# Substitutions in a minibinder against a DUF1493 family protein

Target, a DUF1493 family protein or one domain of it: MSRISLATATPTTSLALVKFLHQRLGLSLSAAQGYLRRGAEGFFYSAKLFHNDHVQREQELRDILAFFNSAQVPLLIVETDPDEEWNGVAPEPLQDCTMPQEHLFNLLQAHEEGYQ

Starting design, a 79-residue minibinder: SEEEEEALATLREYYARLQAGEELSDDEIAKGMEAIRAIYKSYFDPSRNPISPGDLFFLRDIRVKMTKLYRKLKKRKAA

Here is the predicted structure of the unmutated complex.
């Protein structure tokens, strides 16, 4: 079980991404824009995987990955212990907490029964 | 590889001890972080065969636990 947190790898300005974050994740338009402008410091999504609501969280992650991939906007993907408090700040050492988008995609493609 | 096998053995030992409620020393936390880096470099190489779901779960679970311990260690040394 872990927490997955997402930011854009670099600062980004995109009406399409702002609308997506608003429509899919419920962020206000101004909050979504703020997160995107902060790039790797603007974590706009964080959720515990394989928790009570794992089906919902897995679908959210799939939708985010699909949209950002189609828009060719790289994600910073951070994985931390779910018992740690998440305060929106990248954990240290960052490089030991990240995963490539391909790895997260593969994780979500694997049948979740093997991990629950 | 030999490095990969040694790293896995270390992480399996540490995982079992953590699951039993044991503590790791500061030196063991540092060694676990090195083992994770060795495994990440090798196991997530795109040229390798797909990692089984069980192996991937273990590797991710031990990595998040070790990095948590590392952050606690850094806080102790900063105090």
């Amino acid at each position: 079980m872990s927490r997955i947190s997402l930011a854009t790898a670099t600062p980004t300005t995109s009406l399409a991404l702002v609308k997506f974050l608003h429509q899919r994740l419920g962020l206000s338009l101004s909050a979504a824009q703020g997160y995107l402008r902060r790039g790797a410091e603007g974590f706009f999504y964080s959720a515990k995987l394989f928790h009570n609501d794992h089906v919902q969280r897995e679908q959210e992650l799939r939708d985010i990955l699909a949209f950002f991939n189609s828009a060719q906007v790289p994600l910073l993907i951070v994985e931390t212990d779910p018992d740690e408090e998440w305060n929106g700040v990248a954990p240290e050492p960052l490089q030991d907490c990240t995963m490539p988008q391909e790895h997260l995609f593969n994780l979500l493609q694997a049948h979740e029964e093997g991990y629950q | 590889s030999e490095e990969e096998e040694e790293a896995l053995a270390t992480l399996r030992e540490y995982y079992a001890r953590l699951q039993a409620g044991e503590e790791l020393s500061d030196d063991e936390i540092a060694k676990g972080m090195e083992a994770i880096r060795a495994i990440y470099k090798s196991y997530f190489d795109p040229s390798r065969n797909p990692i089984s779901p069980g192996d991937l779960f273990f590797l991710r679970d031990i990595r998040v636990k070790m990095t948590k311990l590392y952050r606690k260690l850094k806080k102790r040394k900063a105090a």

The modelled site centred on an acidic stretch of the target, including Glu79, Asp81, Glu84 and Asp96, and extended past His103 and Leu107 to Tyr115. The binder laid its third helix across this surface, while Met33, Arg37 and Phe44 on its second helix added contacts alongside.

All structures and binding effects described here were computed, and none was measured. Each mutant was made from the best design so far, the current lead, and compared with it.

## R60L

R60L was predicted to bind much more weakly than the starting design. On the binder's third helix, Arg60 had hydrogen-bonded to target Ser2, formed a salt bridge with Glu79 and rested against Leu107. Leucine still touched Glu79 and Leu107 but could make no polar bonds. Although binder Arg63 picked up a salt bridge to Glu79, a hydrocarbon side chain seemed a poor neighbour for these polar groups.

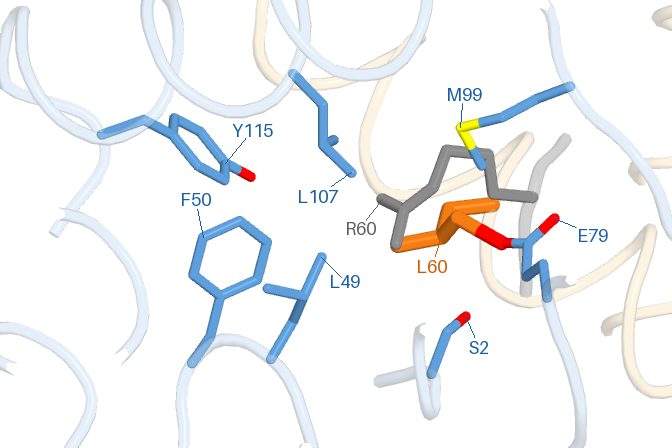
R60L near target Ser2, Glu79 and Leu107, with the old side chain gray, the new one orange and target residues blue. Each close-up shows one of several predicted models, with close polar atoms joined by dashes; a bond that most other predictions lack is treated as absent in the text.

## T67I

The T67I mutant was predicted to bind more weakly. Thr67, further along the same helix, had sat against target Asp96 and Cys97, whereas isoleucine met Pro93 and Cys97. Binder Pro53 and Phe57 also lost target Tyr115, and binder Arg71 lost Pro91. Both side chains branch at the beta carbon, so isoleucine's extra bulk or missing hydroxyl may have shifted the helix.

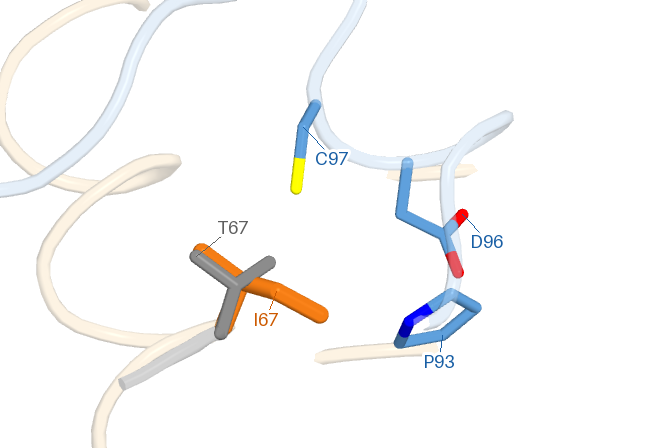
T67I beside target Pro93, Asp96 and Cys97.

## R63Y

With R63Y, predicted binding was much weaker. Arg63, in the middle of the third helix, had lain along target Asp96 and Cys97 and hydrogen-bonded to the backbone of Asp96 and Thr98. The mutant could not be placed reliably on the target. A rigid tyrosine ring probably could not replace arginine's flexible reach and multiple hydrogen-bond donors.

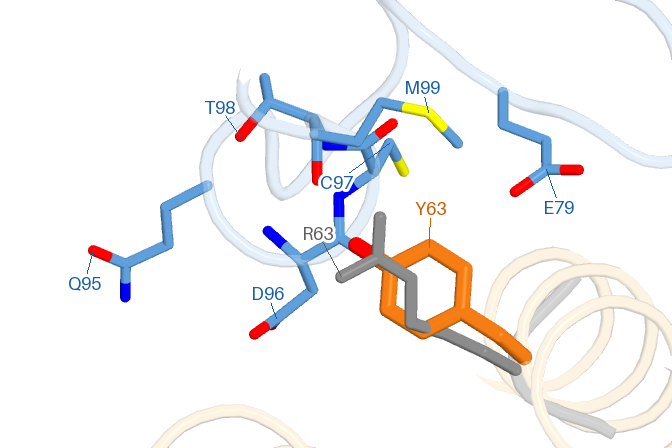
R63Y laid onto the earlier design's pose, near target Glu79, Asp96, Cys97 and Thr98.

## R71K

R71K preserved the positive charge, yet was predicted to bind much more weakly. Near the end of the third helix, Arg71 had formed a salt bridge with target Glu84, pressed against Pro91 and Glu92, and hydrogen-bonded to the Glu92 backbone. Lysine retained only the salt bridge. This suggested that arginine's broad, flat guanidinium group supplied more than charge.

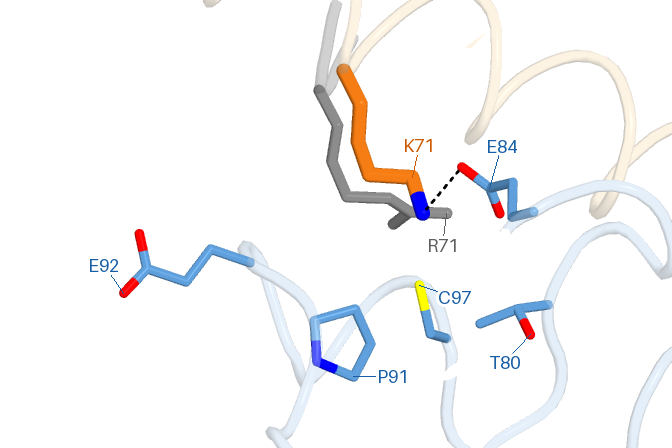
R71K among target Glu84, Pro91 and Glu92.

## K68E

Reversing a charge with K68E gave a mutant predicted to bind much more weakly. Binder Lys68 had lain against target Asp81 and Glu84, forming a salt bridge with Asp81. With glutamate there, the modelled complex was too uncertain to interpret. Repulsion between neighbouring carboxylates was the likely cause.

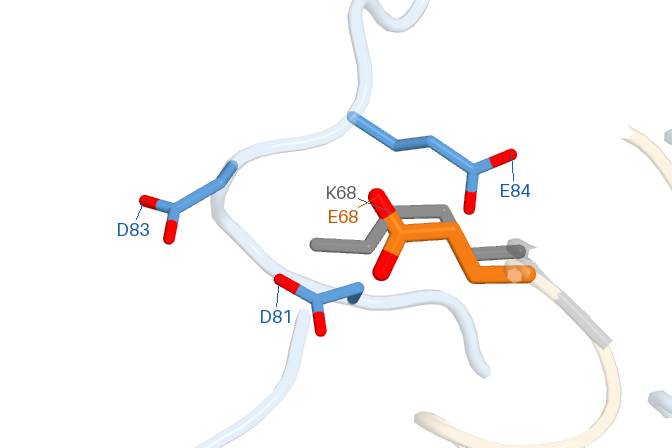
K68E facing target Asp81, Asp83 and Glu84.

## L56F/R63F

The double mutant L56F/R63F was also predicted to bind much more weakly. Binder Leu56 had only grazed target Leu107, while Arg63 had bonded to the target backbone. No dependable binding arrangement emerged. Phenylalanine cannot make those hydrogen bonds, which fitted the R63Y result, but the effects of the two substitutions could not be separated.

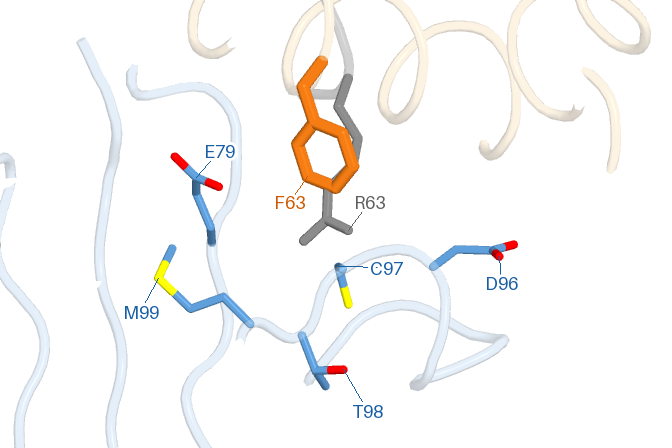
R63F near target Glu79, Asp96, Cys97 and Thr98.

## F57L

F57L was predicted to bind about as tightly as the starting design. Phe57, early in the third helix, had leaned on target Tyr115. The smaller leucine merely brushed Leu107 and Ala110, while binder Arg63 gained a hydrogen bond to the backbone of target Gln95. The ring contact appeared dispensable in this setting, but with no improvement the substitution was not kept.

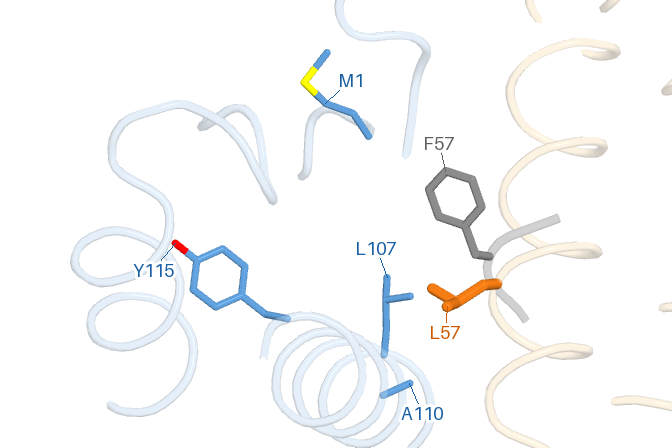
F57L near target Leu107, Ala110 and Tyr115.

## R63S

For R63S, the prediction was much weaker binding. As with the aromatic replacements, the binder's position on the target became uncertain. Serine is polar, but was probably too short to reach the backbone of target Asp96 and Thr98. Since small and large replacements fared alike, losing arginine explained the pattern better than crowding did.

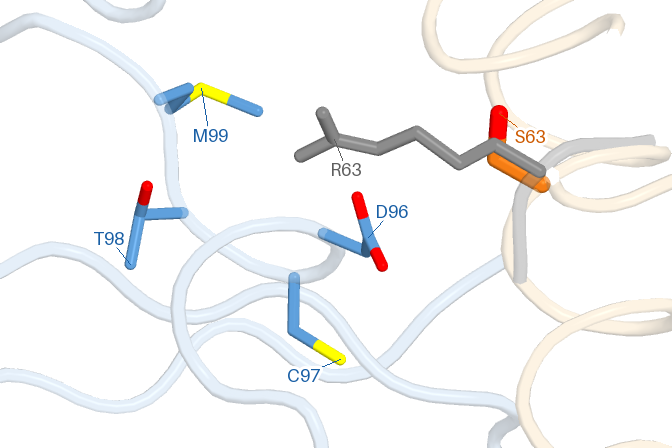
R63S laid onto the earlier design's pose, near target Asp96, Cys97 and Thr98.

## R60W

The R60W mutant was predicted to bind much more weakly. Arg60 had made polar bonds to target Ser2 and Glu79, and with tryptophan in its place the complex could not be modelled with confidence. A large, mostly nonpolar ring presumably suited this spot poorly in both size and chemistry. The starting design remained the current lead.

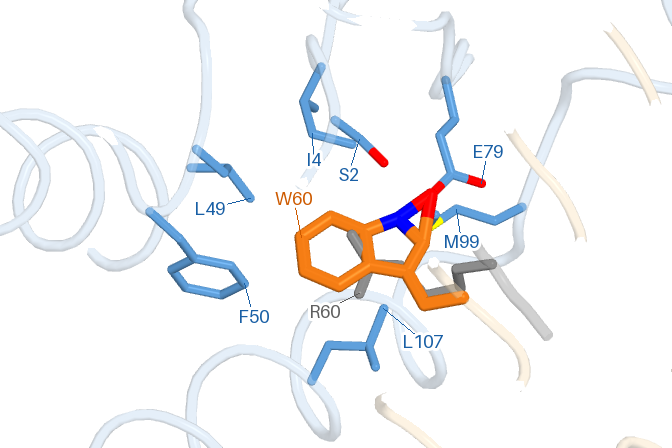
R60W surrounded by target Ser2, Phe50, Glu79, Met99 and Leu107.

## R48A

R48A was predicted to bind more tightly and became the current lead. Position 48 lay in the loop between the binder's second and third helices, where neither arginine nor alanine consistently touched the target. The one change noted elsewhere was that binder Phe57 lost its contact with target Tyr115. The contacts did not explain the gain, though an effect on the loop's shape was possible.

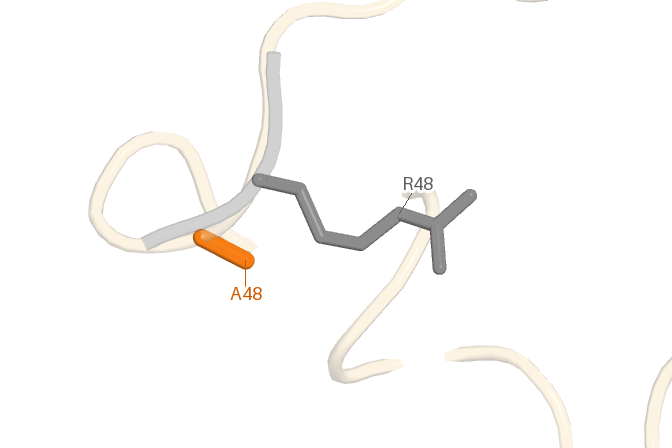
R48A with the old binder laid onto the new pose and no target residue close enough to be drawn.

## R60Q

Added to the R48A design, R60Q was predicted to bind more weakly. In the current lead, Arg60 formed a salt bridge with target Glu79 and touched Leu107. Glutamine instead lay against Ser2 and Glu79 and hydrogen-bonded to both. Binder Tyr43 gained a hydrogen bond to target His103 and Phe44 reached Met99, but binder Met33 and Tyr70 lost target Pro93 and Glu92, respectively. Plausible local bonds evidently did not guarantee a better overall fit.

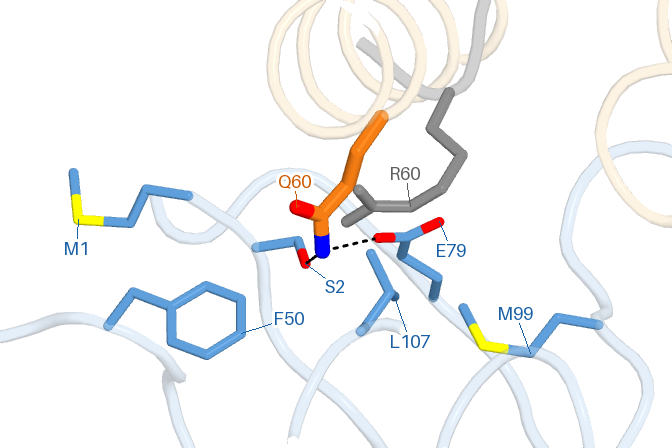
R60Q near target Ser2, Glu79 and Leu107.

## R60S

R60S was predicted to bind more tightly and joined R48A in the current lead. Serine gave up arginine's salt bridge and Leu107 contact, hydrogen-bonding instead to target Ser2 and Glu79. Binder Phe44 gained target Met99 and Pro100, and Leu56 gained Asn106, although Tyr70 lost Glu92.

Glutamine had bonded to the same partners, so those bonds alone could not explain the gain. Taken with leucine and tryptophan, the results suggested a preference for a polar group, with serine's small size perhaps letting the neighbouring surfaces settle together.

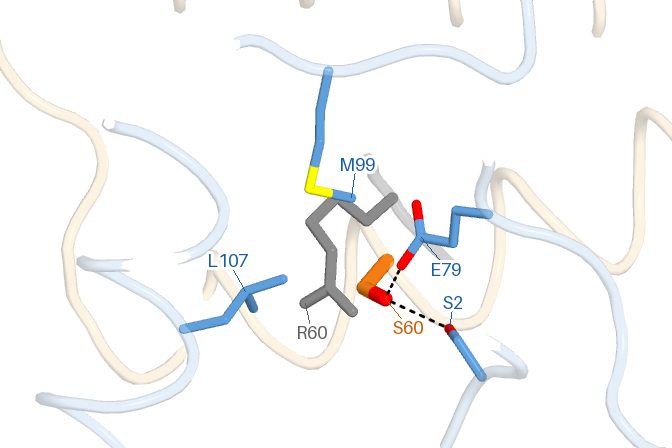
R60S near target Ser2, Glu79, Met99 and Leu107.

## R71W

Introducing R71W led to much weaker predicted binding. Tryptophan still covered target Pro91 and Glu92, but lost both the Glu84 salt bridge and the hydrogen bond to the Glu92 backbone. Binder Lys68 took up a salt bridge with Glu84, while Met33, Pro53 and Phe57 each lost contact with part of the target. Lysine had kept the charge and tryptophan the surface contact, but only arginine combined these with the backbone bond, which probably explained its advantage.

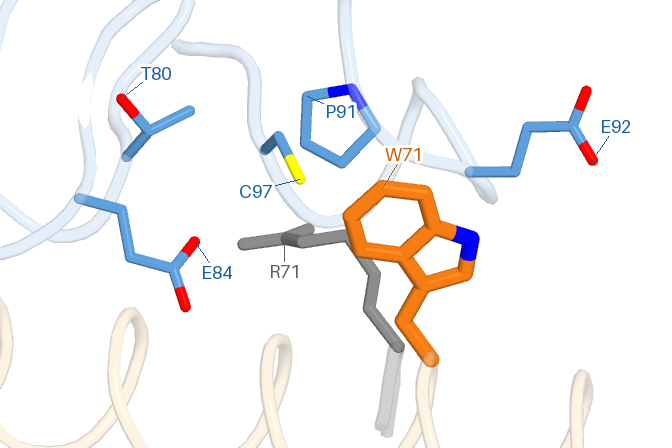
R71W among target Glu84, Pro91 and Glu92.

## Y43A/L56I

The Y43A/L56I mutant was predicted to bind more tightly, and both substitutions were carried into the current lead. On the binder's second helix, neither Tyr43 nor its alanine replacement made a lasting target contact. At the start of the third helix, Ile56 kept leucine's contacts with target Asn106 and Leu107 and added His103, which binder Ile51 now touched too. A snugger fit around that histidine was plausible, but neither substitution was tested alone, so the credit belonged to the pair.

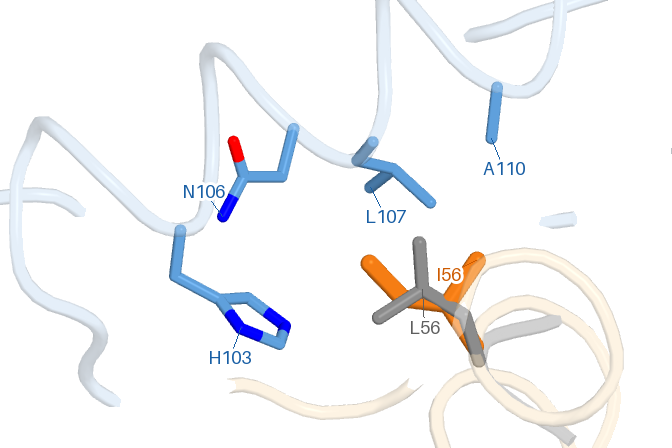
L56I against target His103, Asn106, Leu107 and Ala110.

## P50K

P50K was predicted to bind more weakly. Pro50, in the binder's loop, had only skimmed target Asn106, whereas lysine formed a salt bridge with Glu102. Binder Tyr40, Ala43 and Phe44 found new contacts, but Phe44 lost target His103, Arg37 no longer lay against Asp96, and Arg71 lost its bond to the Glu92 backbone. Removing proline's rigidity may have rearranged the interface at a cost the new salt bridge could not repay.

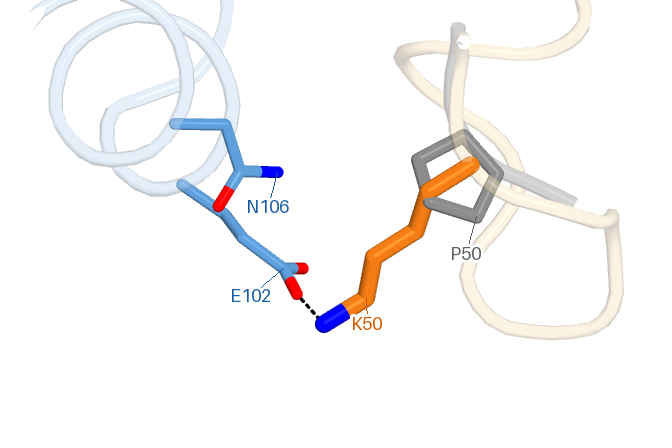
P50K near target Glu102 and Asn106.

## F57H/K65N

Together, F57H/K65N gave weaker predicted binding. In the current lead, binder Phe57 nestled among target Phe50, Leu107, Ala110, His111, Tyr115 and Gln116. Histidine hydrogen-bonded to the backbone of Ala110 and His111 but lost Leu107, Tyr115 and Gln116. Position 65, on the same binder helix, only just reached target Asp81 as either lysine or asparagine.

Elsewhere, binder Arg63 gained contact with target Asp96 but lost its Glu79 salt bridge, and Pro53 lost Tyr115. Reduced nonpolar contact at position 57 was a possible cause, though K65N could have contributed.

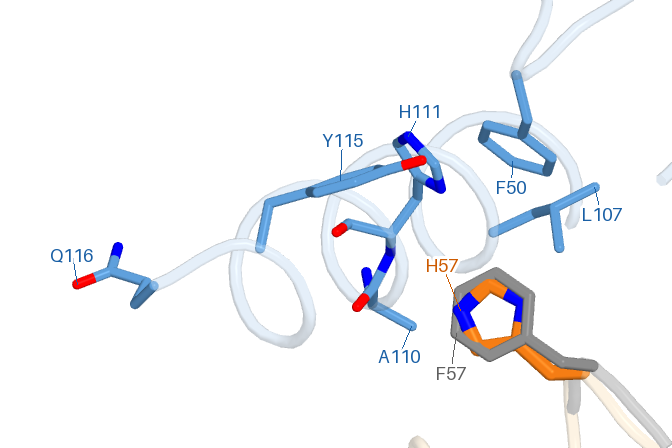
F57H among target Phe50, Leu107, Ala110, His111, Tyr115 and Gln116.

## F57Y/V64Y

F57Y/V64Y was predicted to bind much more weakly. Of phenylalanine's partners, binder Tyr57 kept only target His111, hydrogen-bonding to its backbone. On the same helix, Val64 had fitted against target Glu79, Thr80 and Asp81, whereas Tyr64 met Asp81 and Pro82 and hydrogen-bonded to Asp81.

Binder Tyr40 and Ser60 gained contacts, but Ser60 lost its bond to target Ser2, and Arg37 and Ile51 no longer rested on Asp96 and His103, respectively. The added bulk may have displaced the helix, although neither tyrosine could be blamed individually.

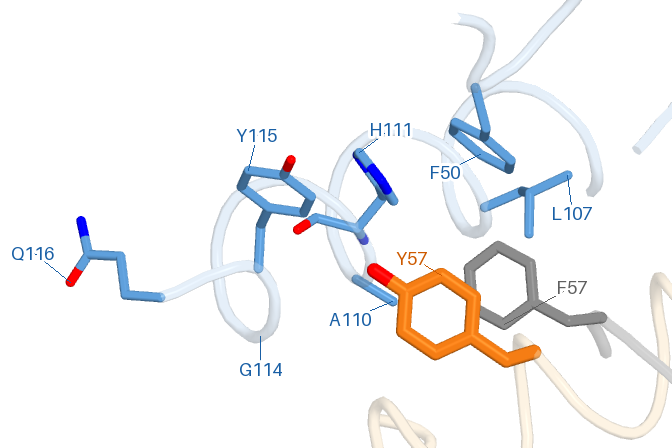
F57Y near target Phe50, Leu107, Ala110, His111 and Tyr115.

## The final design

The best design carried Y43A/R48A/L56I/R60S. It had a confidently modelled interface and was predicted to bind much more tightly than the starting design.

Final sequence: SEEEEEALATLREYYARLQAGEELSDDEIAKGMEAIRAIYKSAFDPSANPISPGDIFFLSDIRVKMTKLYRKLKKRKAA

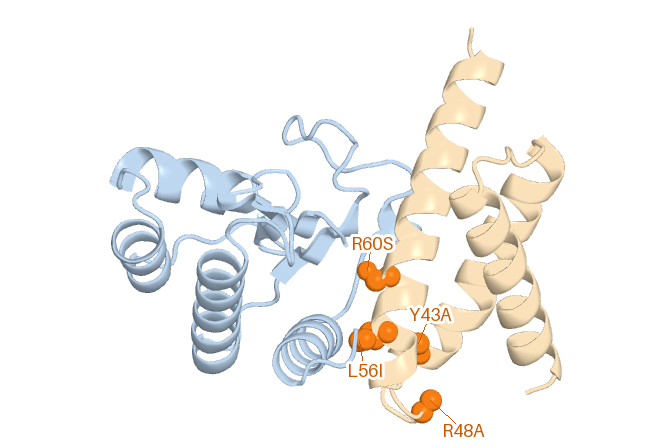
The whole final complex, with the target pale blue, the binder pale orange and side chains that differ from the start as orange spheres.

## What this target wants from a binder

The predictions favored positive side chains along the third helix, facing the target's acids and exposed backbone. Binder Arg63 bridged to target Glu79 and bonded to the backbone of Asp96 and Thr98, Lys68 paired with Asp81, and Arg71 engaged Glu84 and the Glu92 backbone. The second helix's Arg37 paired with target Asp96, though it was never varied.

Among these charges, compact residues were favored: serine at binder position 60, bonding to target Ser2 and Glu79, threonine at 67 and, less certainly, valine at 64. Toward the target's His103 and Tyr115, the final model used nonpolar binder residues, namely Phe44, Ile51, Pro53, Ile56 and Phe57, with leucine tolerated at 57 in the starting design. Alanine at 48 and proline at 50 were preferred in the loop, while alanine at 43 was supported only together with Ile56.

The predictions argued against replacing Arg63 or Arg71, placing an acid at 68, or putting a bulky nonpolar residue at 60. Polar rings at 57 also fared poorly, though only in double mutants. A new hydrogen bond or salt bridge was no assurance of tighter predicted binding when established contacts were lost along with it.